# An antibody interface with a bacterial glyoxalase-like domain protein

The target, a bacterial glyoxalase-like domain protein: MKLGYVILYVPSVADAVDFYESAFGLECRFRHGGIEGDYAEMETGQTALAFVSETLADSHGFGYRKTNVQSEAPSIEVALVTDDVSAAYDRAIAAGAIAVKAPAQQPWGQTISYVRDNNGYLVEICSPVAK

The starting antibody Fv: VH: QVQLQQSDAELVKPGASVKISCKASGYIELRRALHWVKQKPEQGLEWIGYIIALEGKTKYNEKFKGKATLTADKSSSTAYMQLNSLTSEDSAVYFCKMPREDYWGQGTTLTVSS VL: DIVMTQSQKFMSTSLGNRVSVTCKASQNKRLKVAWFQQKPGQSPKTLIYSTSRRASGVPDRFTGSGSGTDFTLTINNVQSEDLAEYFCQQNNYFPITFGGGTKLEIK

Structure prediction before any mutation:
């Protein structure tokens, strides 16, 4: 078994893709459902960060909690790794991410920061873990 | 609907300082960047910097370091830009704006005249 | 710094025509470009973001395109209310930079 996808349910797939491209420099590698879309995935290697529209998610018939920027973040984070955390954090902020914790070096040597995306999901922007 | 209300036009003498305000008239997320932009007549737009009101974190265009100081009062949802050591080159319209949203302040005209 | 250049400062056209406003970046950095409209005496208004995506409430006759260093705002079926100055912007790299503007006149 492999971790194939981590899927965020979002009000608009098109807006989520645009935000992750603008704020984090990711590239969309697949879209479905026309311009607005009901599914998309970002180029994140073997495990795809993906988005499903809330409309499509609702059609599956199971319950879930919709996120928004005015409530506490869901109990999940997406961690994005970069060699320049300060620059990536500043880019995300300029693109409209919600500041949570500015870049700070941790005792184990990693630099870590936190933002929330345009839909309120928690996103960690961090440096690689040293070998 | 958020509207950004800026302070009134200013006429000031060279060498003085001025403080321009930008107040939100609706919900505003204090963790989002508020940007400042300069527009001179017959010239383009120049980005000055941004401030995150909740954290007090700023980022400046190097061209404006020492010229502009960005501050905020999170209790009143008001951001401020102070411009120092004014010269005729500082005469412009100054805008505040939020990112990704079509929220621009109405602009504040600064005239630096002897 | 990434310099955004709008080589035409002025353009003139007639109602119903198609016009293209161009913007050239000084570096090929996979930029996503925004376009703003500024009518006389008003604040700028976002027309296009992320090179080709229309902002909310923007008519379909406004389209954005481009890649690499060359970006275009196209206005189809020009209307009298399109009398404005148009600016491009990049915000992918600091400092955020704008084009010099293109004033559209309608005969």
């Amino acid at each position: 078994m492999k971790l194939g996808y981590v899927i965020l349910y979002v009000p608009s797939v098109a807006d989520a893709v645009d935000f992750y491209e603008s704020a984090f420099g990711l590239e969309c590698r697949f879209r479905h459902g026309g311009i607005e879309g009901d599914y998309a995935e970002m180029e994140t290697g073997q495990t795809a960060l993906a988005f499903v529209s809330e409309t499509l998610a609702d059609s599956h018939g199971f319950g879930y909690r919709k996120t928004n920027v005015q409530s506490e973040a869901p109990s999940i984070e997406v961690a994005l790794v970069t060699d320049d955390v300060s620059a990536a954090y500043d880019r995300a902020i300029a693109a409209g991410a919600i500041a949570v914790k500015a870049p700070a070096q941790q005792p184990w040597g990693q630099t870590i920061s936190y933002v929330r995306d345009n839909n309120g999901y928690l996103v960690e922007i961090c440096s690689p873990v040293a070998k | 609907q958020v509207q950004l209300q800026q302070s009134d036009a200013e006429l000031v003498k060279p060498g003085a300082s001025v403080k321009i305000s930008c107040k939100a008239s609706g919900y505003i997320e204090l963790r989002r960047a508020l940007h400042w932009v300069k527009q001179k007549p017959e010239q383009g737009l120049e980005w000055i910097g941004y401030i995150i009101a909740l954290e007090g974190k700023t980022k400046y265009n190097e061209k404006f370091k020492g010229k502009a100081t960005l501050t905020a009062d999170k209790s009143s949802s008001t951001a401020y830009m102070q411009l120092n050591s004014l010269t005729s080159e500082d005469s412009a319209v100054y805008f505040c704006k939020m990112p990704r949203e079509d929220y621009w302040g109405q602009g504040t005209t600064l005239t630096v005249s002897s | 710094d990434i310099v955004m250049t709008q080589s035409q400062k002025f353009m003139s056209t007639s109602l119903g025509n198609r016009v293209s406003v161009t913007c050239k970046a000084s570096q090929n950095k996979r930029l996503k470009v925004a376009w703003f409209q500024q009518k006389p005496g008003q604040s700028p208004k976002t027309l296009i973001y992320s090179t080709s995506r229309r902002a909310s409430g923007v008519p379909d006759r406004f389209t954005g395109s481009g890649s690499g260093t060359d970006f275009t705002l196209t206005i189809n079926n020009v209307q009298s209310e399109d009398l404005a100055e148009y600016f491009c912007q990049q915000n992918n790299y600091f400092p955020i930079t704008f084009g010099g503007g293109t004033k559209l006149e309608i005969k």

Every effect on binding described here comes from computation rather than experiment, as does every structure. Numbering runs sequentially along each chain, not by an antibody scheme. Antibody residues are labelled heavy or light, and all others belong to the target.

The site includes a helix bearing acidic D15, D18 and E21, with E27 in the loop beyond. In the starting model, light R53, K32 and R30 form salt bridges with target D15, E21 and E27 respectively, and heavy R100 pairs with D18. Another helix, from Y89 to A95, meets heavy Y50, heavy I52, heavy K59 and light F94. It leads through G96 into a strand, where I98 and A99 face the heavy chain's CDR-H1 loop.

Each design is made from the best one so far, called the baseline, and compared with it.

## The heavy chain beside I98 and D90

The first design carries heavy R32F, replacing an arginine that rests against I98. If this edit were made, binding would probably be severely compromised. The model cannot place the variant on the target with confidence, so there are no new contacts to interpret. A rigid ring may not fit where a flexible arginine does, but that is conjecture. The starting design remains the baseline.

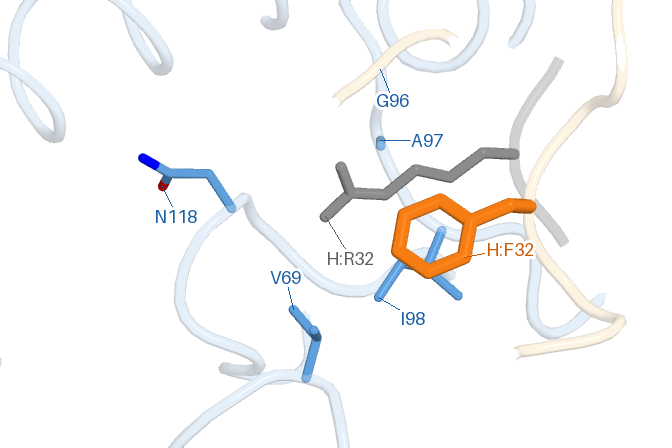
Heavy R32F near G96, A97 and I98, with the old side chain gray, the new one orange and target residues blue. Throughout, dashed lines are the polar contacts of just the one model drawn; the discussion ignores those that don't recur across predictions.

Heavy K57Y changes a CDR-H2 lysine that has no steady contact with the target. With this edit, the predicted interaction is greatly reinforced. The tyrosine lies against Y89 and A102 and hydrogen-bonds to D90. It probably suits this spot because its ring can cover nonpolar surface while its hydroxyl reaches a carboxylate. Farther away, light R53 gains a salt bridge with D18, while heavy R100 eases off F19 and light Y49 off D18. Heavy K57Y is carried forward in the new baseline.

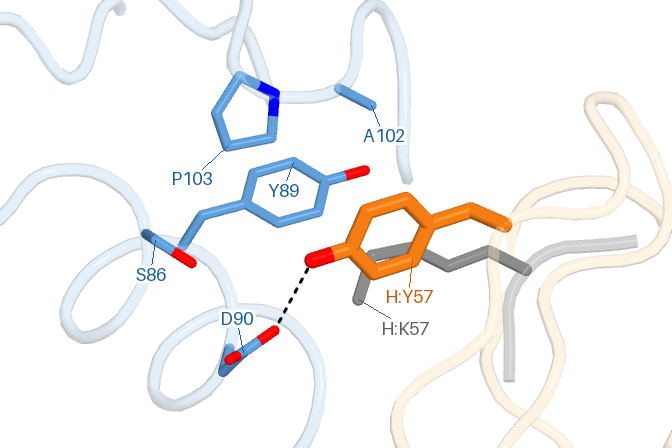
Heavy K57Y with target Y89, D90, A102 and P103.

## The light chain along the helices

Light N91A and light N92Q come together in CDR-L3. In the baseline, light N91 sits against A94 and hydrogen-bonds to its backbone, while light N92 contacts target R91. Set against that baseline, the pair is computed to bind worse.

The alanine only grazes A94, whereas the glutamine keeps the contact with R91. Hydrogen bonds from heavy R32 to the G96 backbone and from light S50 to S22 also disappear, although light K32 gains contact with S22 and light R53 with D15. Removing the amide that bonds to A94 is a plausible cause, but neither edit is tested alone. Both are dropped.

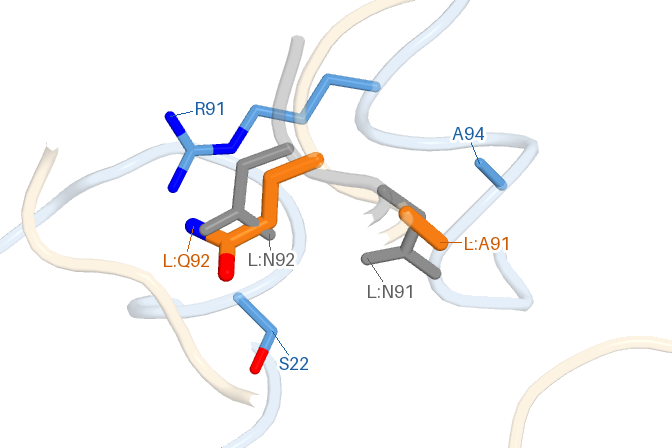
Light N91A and light N92Q with target S22, R91 and A94.

The next design combines light R30L with light R53K. Light R30 lies against E27 and forms a salt bridge with it, while light R53 pairs with D15 and D18. Relative to the baseline, these edits are likely to be very detrimental to binding.

Leucine still touches E27 but offers it no charge. Lysine keeps the D15 bridge and adds a hydrogen bond to the A14 backbone, yet touches D18 without pairing with it. Light S50 also loses its bond to S22, and light N92 its contact with R91. Poorer charge pairing may explain the result, though the cost cannot be divided between the edits. The baseline stands.

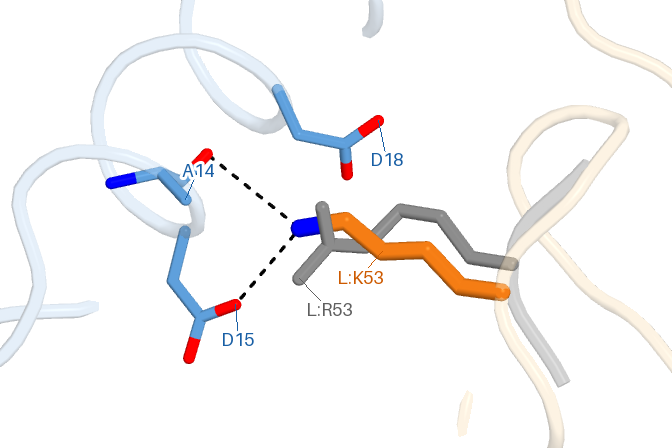
Light R53K with target A14, D15 and D18.

Light K32F replaces a CDR-L1 lysine that rests on E21 and forms a salt bridge with it. The predicted effect on binding is detrimental. The ring contacts E21 and S22, while light R30 picks up a bridge to E21 and a hydrogen bond to the L26 backbone. However, light S50 loses its bond to S22, and light R53 its bridge to D18. This acidic surface appears to prefer a positive charge to a ring here, even when a neighbour takes over the pairing. The lysine stays.

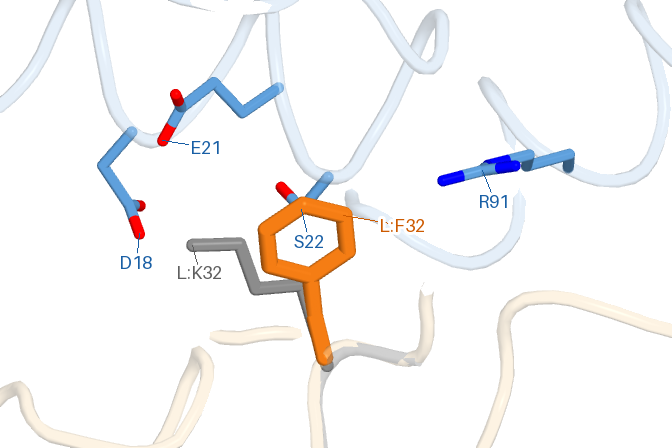
Light K32F with target D18, E21 and S22.

## CDR-H1 and CDR-H2 at the strand and helix

Heavy R31I alters a residue that leans on I98 and hydrogen-bonds to the A99 backbone through both its main chain and its side chain. If this edit were made, binding would probably be much weaker. Isoleucine preserves the I98 contact and the main-chain bond, but its side chain cannot hydrogen-bond. The inference is that the exposed strand backbone favors a polar partner, even beside hydrophobic I98. The edit is not kept.

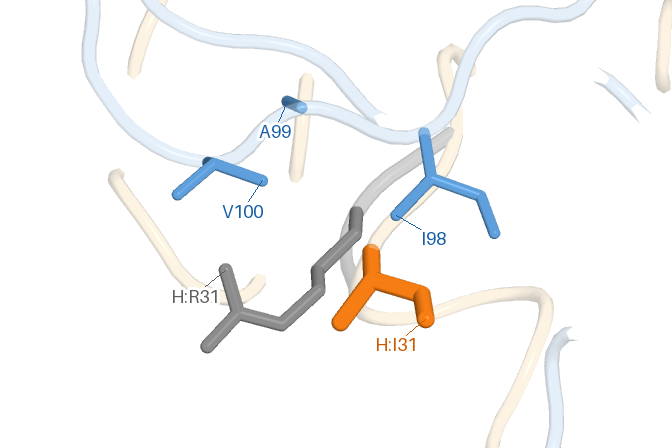
Heavy R31I with target I98, A99 and V100.

Heavy Y57T exchanges the tyrosine that touches Y89 and A102 and bonds to D90. Owing to this edit, the modelled interaction is undermined. Threonine makes no lasting contact, and hydrogen bonds from heavy Y50 to D90 and from the heavy R31 side chain to A99 vanish. Heavy E29 gains contact with I98 and heavy R32 with G96, while heavy R31 comes near the like charge of R116. A hydroxyl alone seems insufficient without the ring's reach and surface. Tyrosine remains in the baseline.

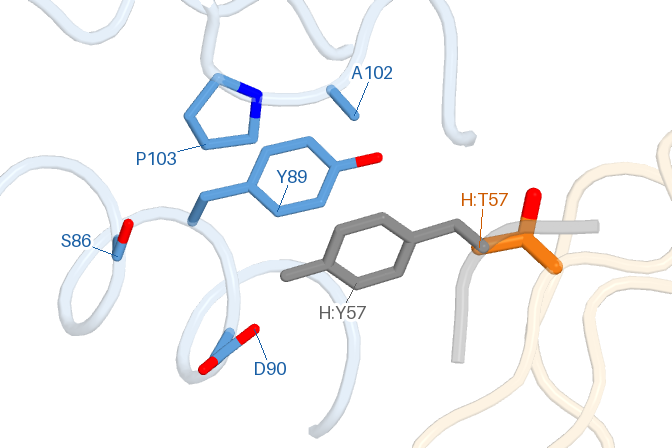
Heavy Y57T with target Y89, D90, A102 and P103.

Heavy A33Y puts a tyrosine where alanine just brushes I93. Compared with the baseline, it is likely to be highly detrimental to binding. No reliable arrangement of the complex emerges, so contacts cannot explain the result. One possibility is crowding, since a residue that hardly touches the target need not have room to grow. The alanine is retained.

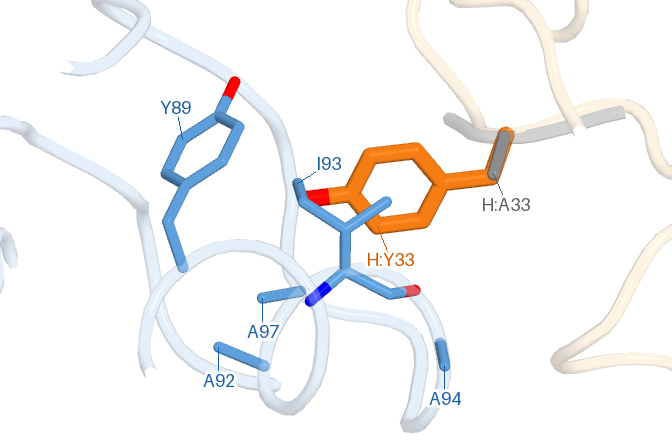
Heavy A33Y laid onto the baseline's pose, with target Y89, I93, A94 and A97.

## The CDR3 loops and their light-chain neighbours

Light F94H changes a CDR-L3 ring that sits against target D90 and A94. Its expected effect on binding is unfavorable. Histidine keeps the D90 contact but loses A94. Heavy Y57 also loses its hydrogen bond to D90, while heavy K59 gains one to S86. The smaller, more polar ring probably covers the A94 methyl group less well, and phenylalanine stays.

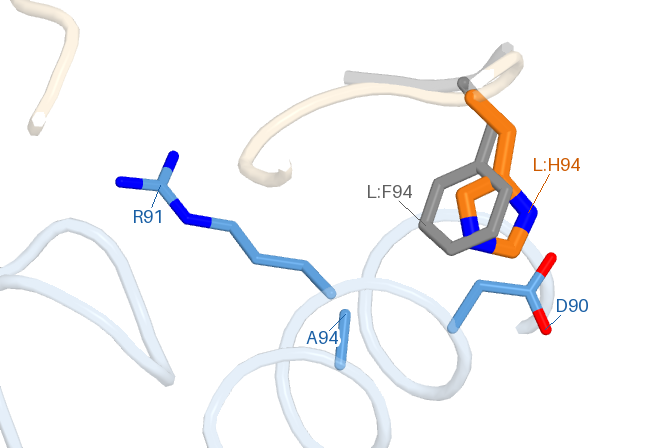
Light F94H with target D90, R91 and A94.

Heavy R100W replaces a CDR-H3 arginine that, in the current baseline, only skims G96. If this edit were made, binding would probably be compromised. Tryptophan settles against F19 and N118, so the contacts alone do not explain the decline. Its bulk may be awkward here, and added contact need not mean a better fit. The baseline is unchanged.

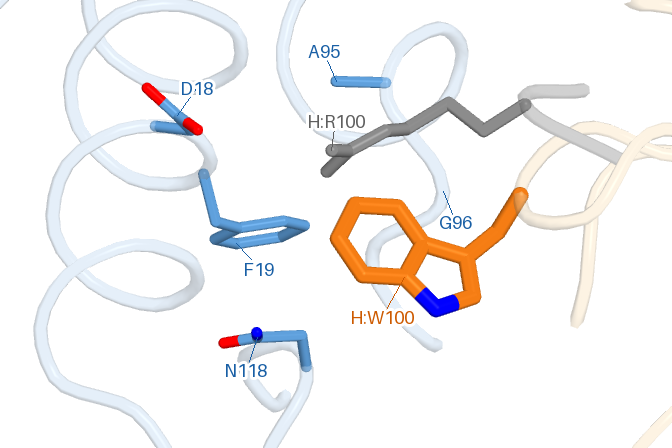
Heavy R100W with target D18, F19, G96 and N118.

Light R30Y is next paired with light N92R. The original residues supply, respectively, a salt bridge to E27 and a contact with R91. With these edits, the predicted interaction is badly undermined.

Tyrosine finds no stable partner, and the new arginine presses against R91, bringing positive charges together. The light S50 bond to S22, the light R53 bridge to D18 and the light N91 bond to A94 are lost, despite new contacts with A14, F19 and A94. Lost attraction and added repulsion could both contribute. Neither edit is carried forward.

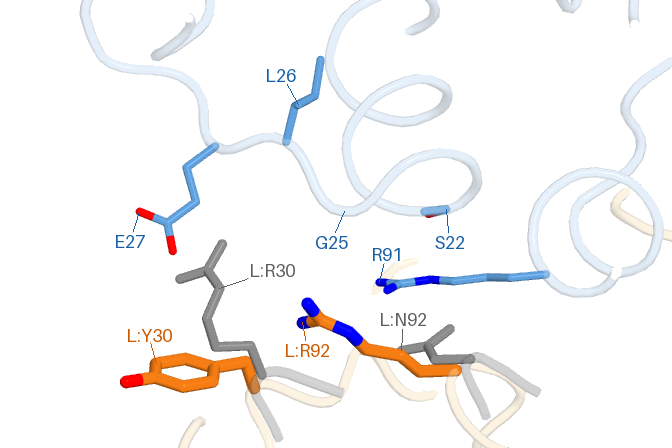
Light R30Y and light N92R with target S22, E27 and R91.

Another design joins light K32I and light N92L, replacing the lysine paired with E21 and the asparagine touching R91. Relative to the baseline, the combination is likely to harm binding greatly.

Both new side chains keep their old neighbours and also reach S22, but the E21 salt bridge is gone. The heavy chain gains contacts with I93, A94 and G96, yet heavy R31 loses its side-chain bond to A99, heavy Y50 its bond to D90 and heavy Y57 its contact with Y89. Nonpolar groups may suit this charged patch poorly and shift the whole antibody, though neither edit can be singled out. Both are set aside.

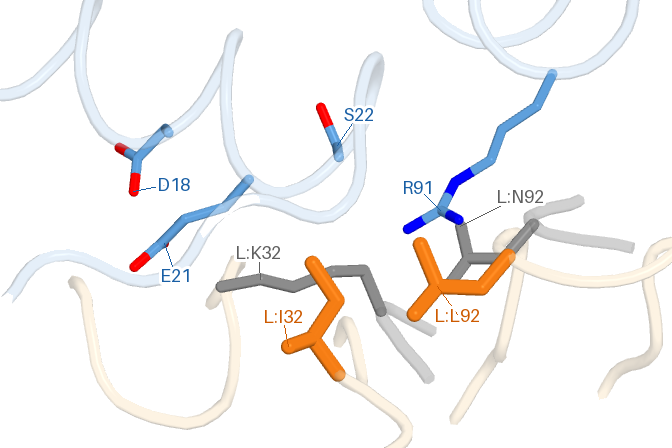
Light K32I and light N92L with target E21, S22 and R91.

Light Y49F and light I96L change a framework tyrosine that grazes D18 and a CDR-L3 isoleucine that grazes A94. Their computed effect on binding is strongly detrimental. Phenylalanine has no steady contact, and leucine remains marginally in touch with A94. Elsewhere, heavy R32 and light N91 lose their hydrogen bonds to the backbones of G96 and A94. The direct contacts hardly explain so large a change, so one or both original residues may help position nearby loops. The baseline holds.

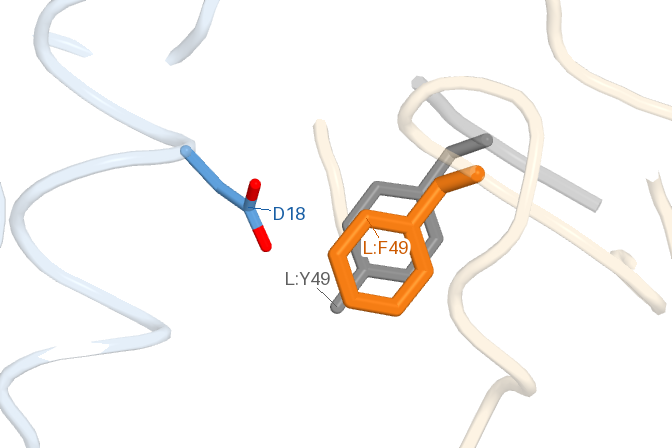
Light Y49F with target D18.

## The heavy chain facing A95 to A102

Heavy E55L comes with heavy R100P. The glutamate lightly touches V100, K101 and A102, and the arginine skims G96. If these edits were made, binding would probably be about the same.

Leucine brushes Y89, A99, V100 and A102, proline brushes A95 and G96, and heavy Y57 loses its bond to D90. Both positions may tolerate some change, or the edits may offset each other. The result hints that lost charge is not the whole explanation for heavy R100W. Neither edit is adopted.

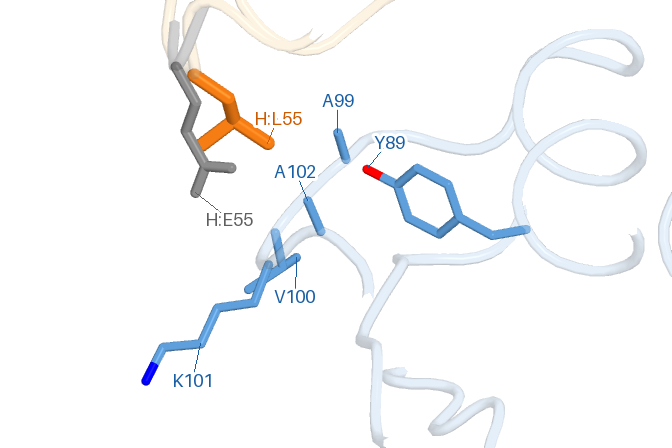
Heavy E55L with target Y89, A99, V100, K101 and A102.

Heavy R31Q is combined with heavy E55D. The arginine contacts I98 and bonds to the A99 backbone, while the glutamate sits at the fringe of V100, K101 and A102. With this pair, the predicted interaction is reinforced.

Glutamine preserves the I98 contact and the main-chain and side-chain bonds to A99, and the shorter aspartate only grazes A102. Read alongside heavy R31I, this suggests that hydrogen bonding matters more than charge at heavy position 31. No new contact at either position explains the gain, and neither edit can take sole credit. Both enter the baseline.

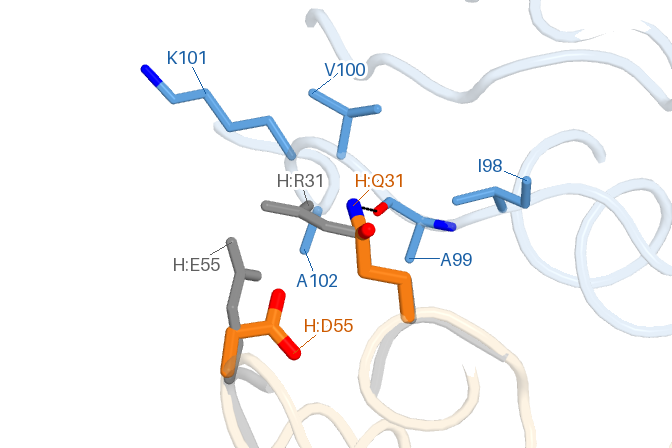
Heavy R31Q and heavy E55D with target I98, A99, V100, K101 and A102.

## The interface as a whole

The best design carries heavy R31Q, heavy E55D and heavy K57Y, with the light chain unchanged. Its interface is modelled with confidence, and it is predicted to bind far better than the start.

Its sequence: VH: QVQLQQSDAELVKPGASVKISCKASGYIELQRALHWVKQKPEQGLEWIGYIIALDGYTKYNEKFKGKATLTADKSSSTAYMQLNSLTSEDSAVYFCKMPREDYWGQGTTLTVSS VL: DIVMTQSQKFMSTSLGNRVSVTCKASQNKRLKVAWFQQKPGQSPKTLIYSTSRRASGVPDRFTGSGSGTDFTLTINNVQSEDLAEYFCQQNNYFPITFGGGTKLEIK

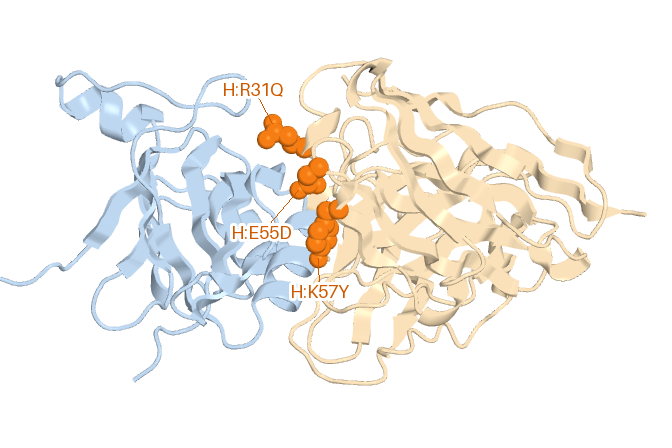
The whole final complex, with the target pale blue, the antibody pale orange and the side chains that differ from the start as orange spheres.

The predictions favor positive side chains facing the acidic helix and loop: light R30 at E27, light K32 at D18 and E21, and light R53 at D15 and D18. Heavy R100 also pairs with D18 in the final model, though it appears less essential.

Around the other helix, they favor aromatic rings, with tyrosine at heavy position 57 to cover Y89 and A102 and bond to D90, and phenylalanine at light position 94 against target A94. Heavy Y50, I52 and K59 support this region but are not tested by any edit. Exposed target backbone appears to want side-chain hydrogen-bond donors, such as heavy Q31 at A99 and light N91 at A94.

The predictions disfavor large rings at heavy positions 32, 33 and 100, a nonpolar side chain at heavy position 31, and hydrophobic replacements for the light chain's salt bridges. On the less certain evidence of paired edits, they also favor keeping positive charge away from target R91 and leaving light Y49 and light I96 in place, however little those residues touch the target.